The target is a toxin of the PemK/MazF family from Bacilli, part of a type II toxin-antitoxin system. Its site consists mainly of β-strands and the loops beside them, and the binder is a 71-residue minibinder. All structures and binding outcomes here are computational estimates, and none has been measured.

The target sequence is: MSSNSQFIGELRTSRFKYFDVKTNKLAFKSRPVLIVGCEKEVGPCDFTVLPVSTISNPANIIPDFDIFISMQEFPTLNLSRDSYCRTSKVSTVHSKDVGTKKIATLKDIYPELYHEIQTKFNLFSNSLF

The starting design, which serves as the first lead, is: DLRREYRELLPYYTELYRRLVAAAASGSASALAAFASSSSSNNDDDDDIDVLVYYFEDALDQLEEVAEKMQ

Predicted complex (target, then binder):
Amino acid sequence: MSSNSQFIGELRTSRFKYFDVKTNKLAFKSRPVLIVGCEKEVGPCDFTVLPVSTISNPANIIPDFDIFISMQEFPTLNLSRDSYCRTSKVSTVHSKDVGTKKIATLKDIYPELYHEIQTKFNLFSNSLF
Amino acid sequence: DLRREYRELLPYYTELYRRLVAAAASGSASALAAFASSSSSNNDDDDDIDVLVYYFEDALDQLEEVAEKMQ
């Protein structure tokens, strides 16, 4: 039985709900997240995650908190395209919605990027309240 | 060239679809059992359905974006 803290620092897929206007129904997309925390050490739990996604409209980029991840600079992250780690869009996901295979162990293969992400998230969290 | 970009994306999308169908047909019961035990597998030699779905959906998004630009 593996510990949930082993997921911390991994990129994995997670399912996110959205309303599909074309079909007028709720649907799901599967998108990468960086797992940064877990609710408990053993068993199904909530993870705290940061989304790693493309940003199609440049006006939506938040320069203080969005970290650009170039596939040219970070090729072993196995992302499909250049993406942003959106440190201000923190959320929780249930472990049942997280993919069973990691995309990459970002914390281990790019520790400076991981540290930059942590720093930006800490700046964001300090701006709340 | 948008037409070249579309022609290059289409085989990539088609191959991802083929791999996804093959992965779903060959072993979903074993993967479901491992998932139900909350143990995750980091077997780098096998395709993972969840990761393939991510790549497949993103390839479809890329095709849609190119098609919109071509209009």
């Amino acid at each position: 039985m593996s510990s949930n803290s082993q997921f911390i620092g991994e990129l994995r897929t997670s399912r996110f709900k959205y309303f599909d206007v074309k079909t007028n129904k709720l649907a799901f997309k599967s998108r990468p997240v960086l797992i940064v925390g877990c609710e408990k050490e053993v068993g199904p739990c909530d993870f705290t995650v940061l989304p790693v996604s493309t940003i199609s409209n440049p006006a939506n980029i938040i320069p203080d908190f969005d970290i650009f991840i170039s596939m040219q600079e970070f090729p072993t992250l196995n992302l499909s395209r250049d993406s942003y780690c959106r440190t201000s869009k923190v959320s929780t996901v249930h472990s049942k919605d997280v993919g069973t295979k990691k995309i990459a162990t970002l914390k281990d293969i790019y520790p400076e990027l991981y540290h930059e992400i942590q720093t930006k998230f800490n700046l964001f969290s300090n701006s709340l309240f | 060239d948008l037409r070249r970009e579309y022609r290059e994306l289409l085989p990539y999308y088609t191959e991802l679809y083929r791999r996804l169908v093959a992965a779903a047909a060959s072993g979903s019961a074993s993967a479901l059992a491992a998932f139900a035990s909350s143990s995750s597998s980091n077997n780098d030699d096998d395709d993972d359905i969840d990761v393939l779905v991510y790549y497949f959906e993103d390839a479809l998004d890329q095709l849609e974006e190119v098609a919109e630009k071509m209009q």

The first trial makes the changes D47G+V51I in the binder's third helix, and their predicted effect on binding is favorable. The starting design has no reliable placement on the target, but now Ile51 packs against target Lys101 and Ile103, while Gly47 grazes target Thr100 and Lys101. The larger aliphatic side chain and the removal of a carboxylate may each help the helix settle. Both changes are kept.

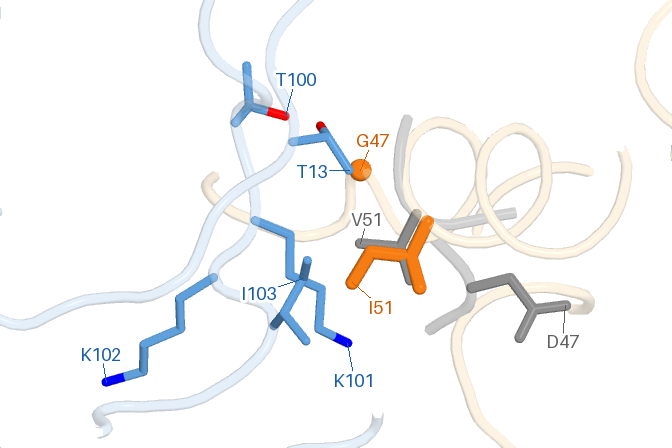
V51I and D47G near target Thr100, Lys101 and Ile103, with old side chains in gray, new ones in orange and target residues in blue. The close-ups each come from a single predicted structure, whose polar contacts are dashed; the text follows the consensus of the predictions, so the two can differ.

D50Q+Y55R+E57Q, in the same helix, brings a large predicted improvement and is carried forward. Where Asp50 made only glancing contact, Gln50 hydrogen-bonds to the side chain of target Thr13 and the backbones of Thr13 and Asp97. Arg55 keeps the tyrosine's bond to the backbone of target Asn78 and bonds to Ser80, replacing bonds from binder Tyr54 and Asp58. Gln57 adds the backbone of target Phe28 to the Ser30 backbone that glutamate already reached. Amides can both donate and accept hydrogen bonds, which plausibly suits exposed backbone better than carboxylates do. Binder Phe35 also comes to rest on target Phe28 and Ser30.

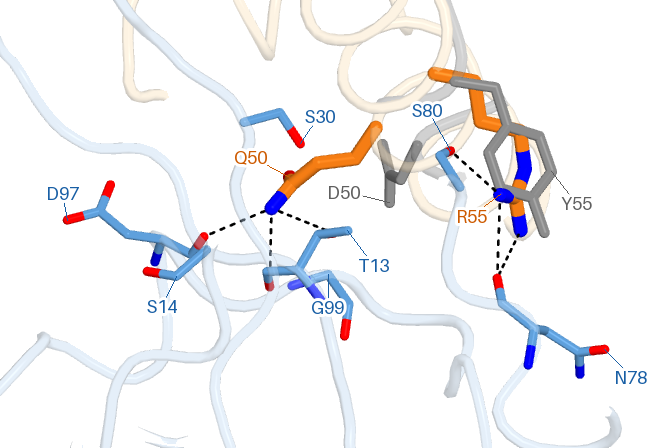
D50Q and Y55R with target Thr13, Ser30, Asn78, Ser80 and Asp97.

Predicted binding by the F35Y+D58W+E64M variant falls far below that of the current lead, and no dependable pose remains. Binder Phe35 had packed on target Arg15, Phe28 and Ser30, and Asp58 had formed a salt bridge with target Arg81, while Glu64 had no steady partner. Trading that salt bridge for a bulky indole is a likely cost, though the added hydroxyl at position 35 could also matter.

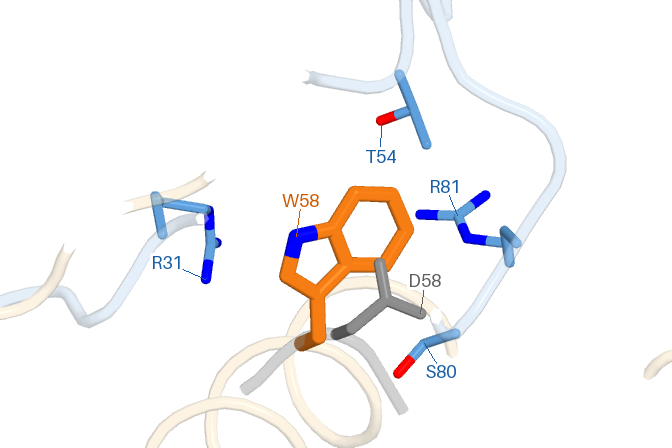
D58W overlaid on the earlier design's pose, near target Arg31, Ser80 and Arg81.

Set against the current lead, F35I+A36G+I51R+E65K is computed to be far worse, with no settled placement. It removes the binder's Phe35 ring, puts a flexible glycine in the second helix, and brings positive charge to where Ile51 packed on target Lys101 and Glu65 paired with target Arg81. Repulsion is plausible, but no single change can be blamed.

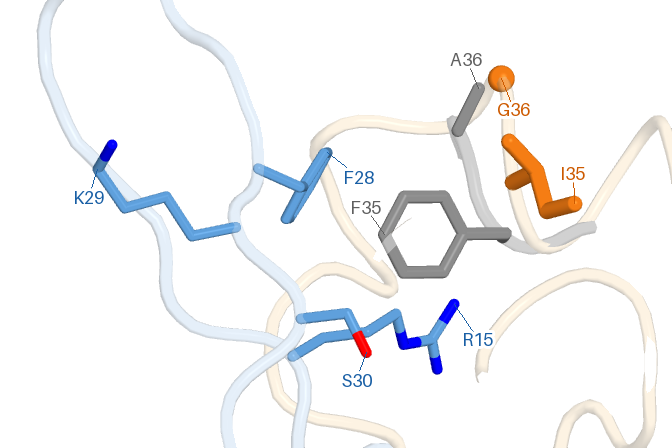
F35I and A36G overlaid on the earlier design's pose, beside target Arg15, Phe28 and Ser30.

The modelled effect of F35L+Y54H is strongly detrimental, and the pose is lost. Binder Tyr54 had lain across target Thr13, Ser30, Pro32 and Ser80 and hydrogen-bonded to the Ser80 backbone. Histidine is probably too short to do both jobs, and leucine at position 35 gives up an aromatic face as well.

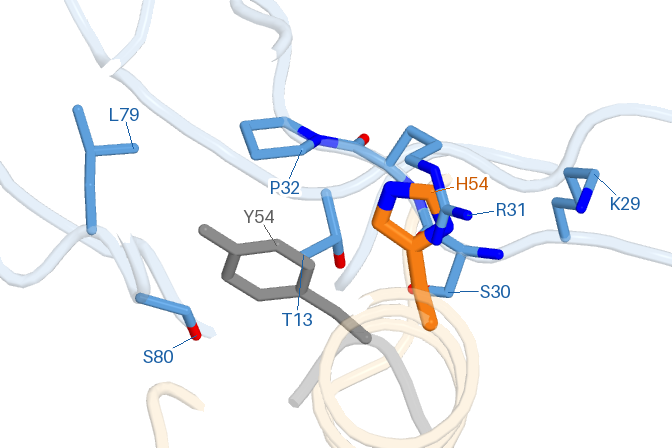
Y54H overlaid on the earlier design's pose, among target Thr13, Ser30, Pro32 and Ser80.

For S40A+Q50R, the prediction is a severe impairment, again without a credible complex. Binder Ser40, in a loop, had packed on target Lys96, while Gln50 held the bonds to target Thr13 and Asp97. Arginine is longer and its side chain only donates hydrogen bonds, so it may fit this spot poorly.

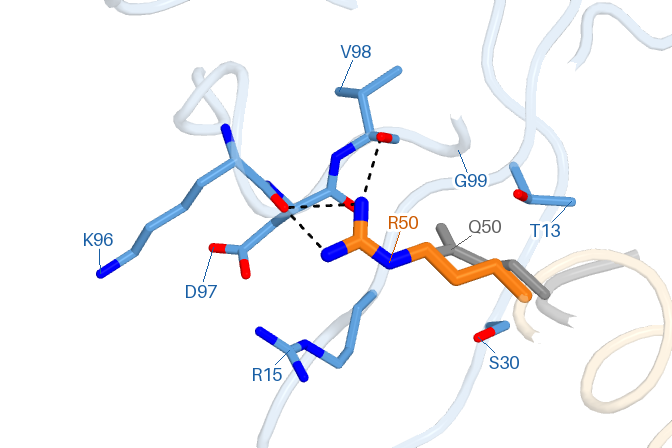
Q50R near target Thr13, Arg15 and Asp97.

The Q50D+Y54K variant is expected to bind far less well than the current lead and finds no clear pose. Aspartate's side chain cannot donate to backbone carbonyls, and lysine offers no ring to lay against target Pro32. Either loss could account for the result.

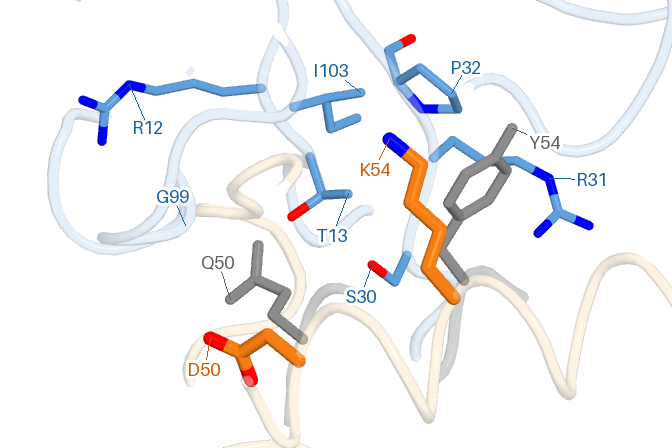
Y54K and Q50D overlaid on the earlier design's pose, with target Thr13, Ser30 and Pro32.

Compared with the current lead, L9V+S30L+S39L is predicted to be much worse, with no trustworthy placement. Of these binder residues, only Ser39 had a steady contact, a hydrogen bond from its backbone to target Arg15. Leucine retains that backbone, so the contacts offer little explanation, although it might reshape the loop.

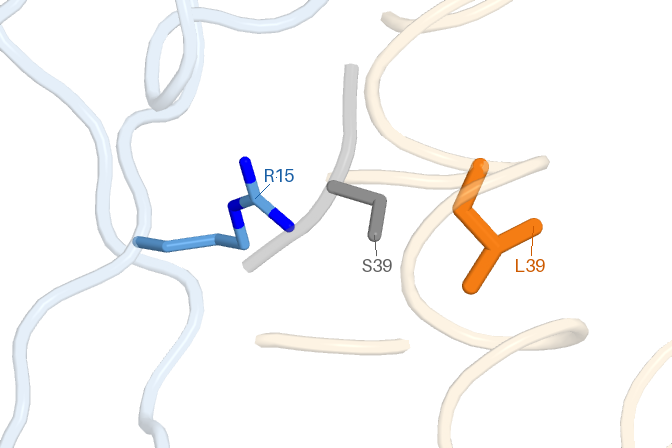
S39L overlaid on the earlier design's pose, beside target Arg15.

The computed effect of I51K+D58E+Q62K is highly unfavorable, and the binder no longer docks convincingly. Lysines replace Ile51, which packed on target Lys101 and Ile103, and Gln62, which packed on target Arg81. Both would face like charges, a likelier problem than lengthening the acid at position 58.

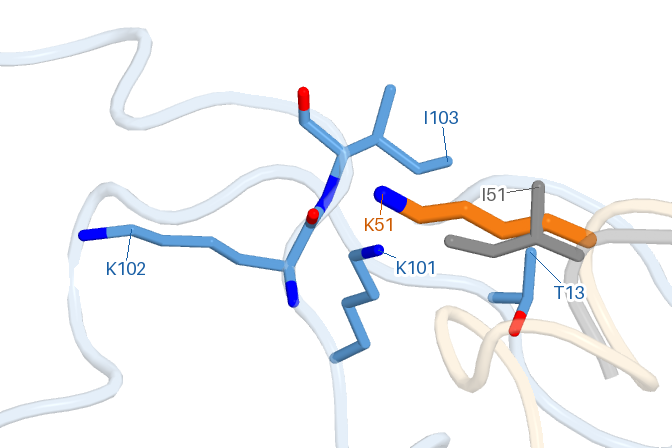
I51K overlaid on the earlier design's pose, near target Lys101 and Ile103.

L9V+Y12R, in the first helix, is a predicted improvement and enters the current lead. The changed residues' contacts do not explain it: position 9 still has no steady partner, and Arg12 exchanges a faint touch on target Ser80 for a place near the like-charged Arg81. Elsewhere, binder Glu65 gains packing on target Ser56, and the backbone bond to target Arg15 passes from binder Ser39 to Ser37.

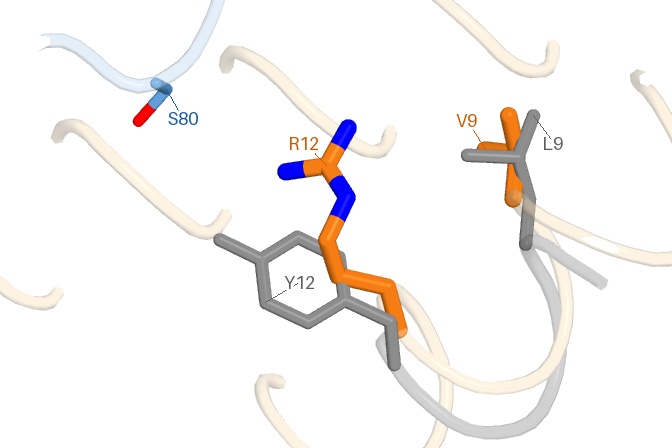
Y12R and L9V, with target Ser80.

Modelled binding by G47D+Q50D, which restores the starting aspartates, trails that of the current lead by a wide margin. Asp47 loses the glycine's backbone bond to target Thr100. Asp50 forms a salt bridge with target Arg15 but gives up the bonds to Thr13 and Asp97. The pose shifts, and binder Ala34 and Phe35 lose hold of target Arg15. The new salt bridge apparently cannot make up for these losses.

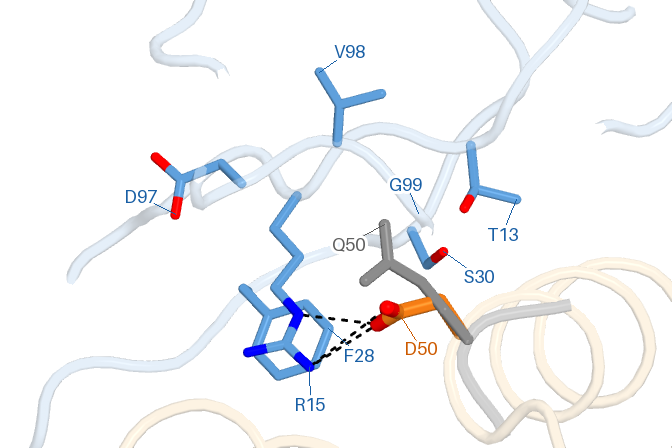
Q50D among target Thr13, Arg15, Ser30 and Asp97.

Relative to the current lead, A34L+V53I+L60G+Q62E is computed to be better, and the whole set is kept. Leu34 packs on target Phe28, where alanine had offered a backbone bond to Arg15, and Ile53 extends the valine's contact with target Ser30 onto Phe28. Glu62 adds a salt bridge to its packing on target Arg81, while position 60 stays out of contact. Binder Phe35 withdraws from target Arg15 and Phe28, so the larger aliphatic side chains seem to take over in covering the target's ring.

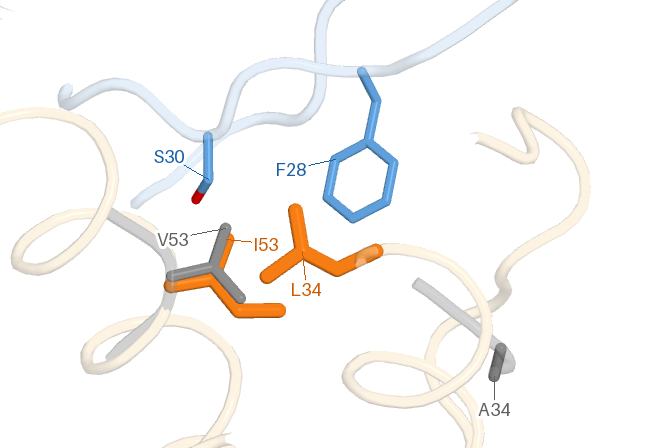
V53I and A34L beside target Phe28 and Ser30.

The predicted effect of S30L+S37G is favorable, and both changes are carried forward. Binder Leu30 packs on target Arg15 and Phe28, which serine only brushed, while Gly37 trades packing on target Lys25 for light contact along Lys25, Leu26 and Ala27. Binder Gln50 regains its bonds to target Thr13 and packs on Arg15, as binder Asn42 and Asn43 lose hydrogen bonds. Added nonpolar cover is a plausible benefit. S30L, like L9V, fared badly alongside S39L, so a group's outcome need not describe each member.

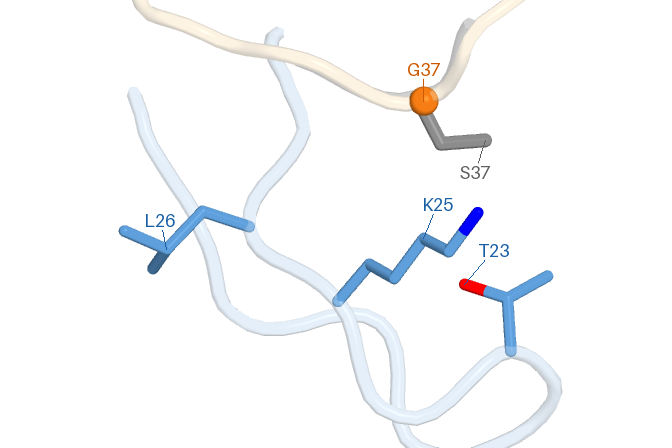
S37G near target Thr23, Lys25 and Leu26.

L30I+S38T+Q50F+D61E yields a predicted impairment. Ile30 keeps target Phe28 but loses Arg15, and Phe50 packs on Arg15 without the glutamine's bonds to Thr13 and Asp97. These losses appear to outweigh a new backbone bond from Thr38 to target Leu26 and the reach of Glu61 to target Lys29 as well as Arg31.

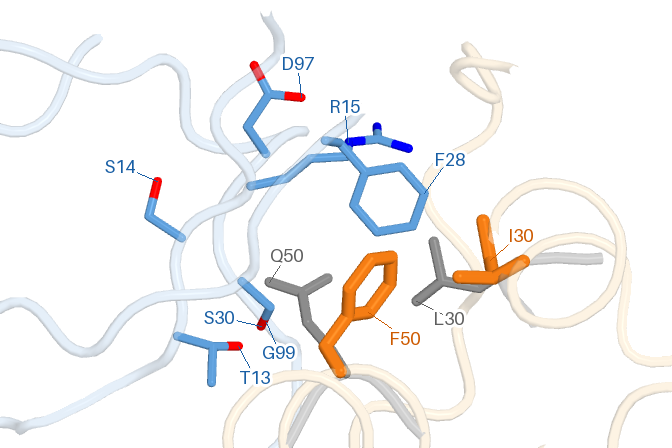
Q50F and L30I with target Thr13, Arg15, Phe28 and Asp97.

Expected binding by the L34A+S39L variant lies well below that of the current lead. Ala34 scarcely reaches target Phe28, position 39 moves from target Lys17 to Arg15, and binder Leu30 loses its packing on Arg15. Uncovering Phe28 is a reasonable explanation, but S39L also belonged to an earlier failed variant and may share the blame.

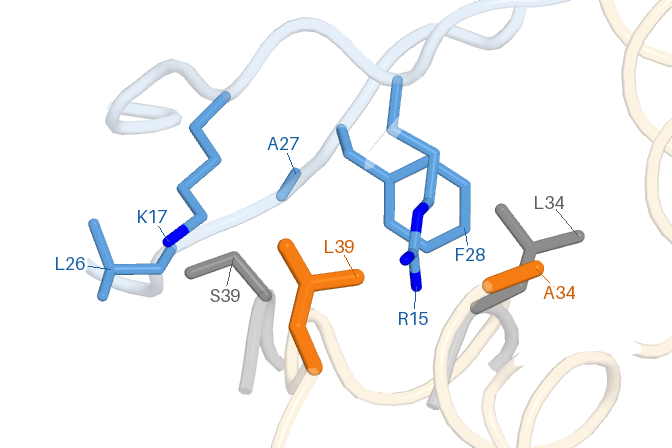
S39L and L34A near target Arg15, Lys17 and Phe28.

Against the current lead, T14D+D48E+I49V is computed to be about equivalent and is not adopted. Glu48 preserves the aspartate's packing and salt bridge with target Lys101, and binder positions 14 and 49 make no steady contact before or after. Either acid seems adequate here.

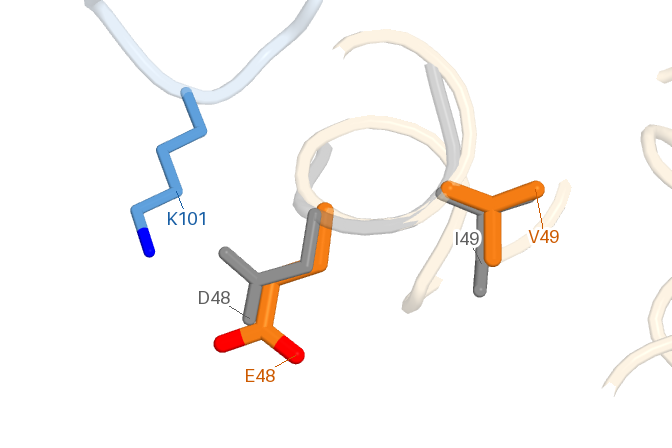
D48E and I49V, with target Lys101.

The modelled effect of Y54T+Q57L is severely detrimental, leaving no reliable pose. Threonine is probably too small to span the surface that binder Tyr54 covers, and leucine's side chain cannot reproduce the bonds from Gln57 to the backbones of target Phe28 and Ser30.

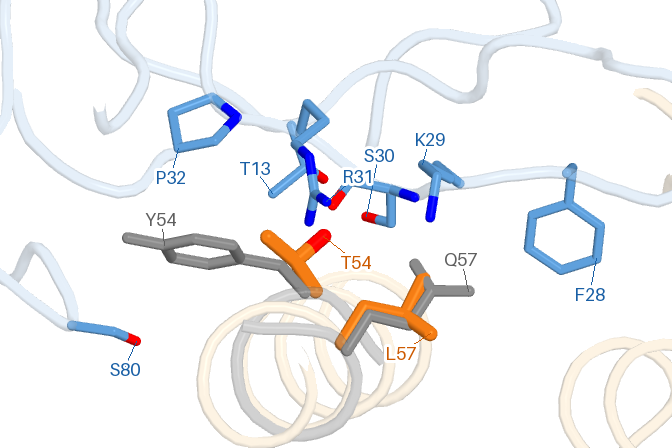
Y54T and Q57L overlaid on the earlier design's pose, with target Phe28, Ser30, Pro32 and Ser80.

The best design overall is the one reached with S30L+S37G. It has a confidently modelled interface and is predicted to bind far better than the starting design.

Its sequence is: DLRREYREVLPRYTELYRRLVAAAASGSALALALFAGSSSSNNDDDGDIQILIYRFQDAGDELEEVAEKMQ

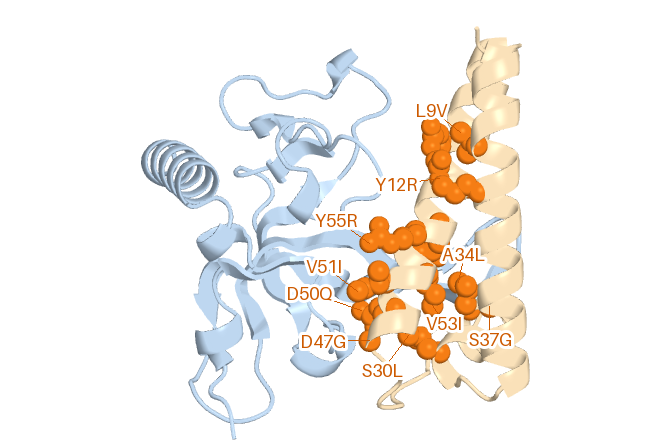
The final complex, with the target in pale blue, the binder in pale orange and side chains that differ from the start as orange spheres.

The predictions favor a binder whose third helix carries most of the interface, although every change was tested in combination and individual roles are inferred. They favor glutamines at binder positions 50 and 57 to bond with exposed target backbone, Tyr54 across the surface around target Pro32, and Arg55 beside target Asn78 and Ser80. Aliphatic side chains at positions 30, 34 and 53 cover target Phe28, while Ile51 meets target Lys101 and Ile103, with glycine nearby at position 47. Acids suit the target's basic residues: position 48 for Lys101, 61 for Arg31, and 58, 62 and 65 for Arg81. The changes to avoid are those that recur in poorly predicted variants: positive charge at position 51 or in place of the partners of target Arg81, replacement of Gln50 or Tyr54, and leucine at loop position 39.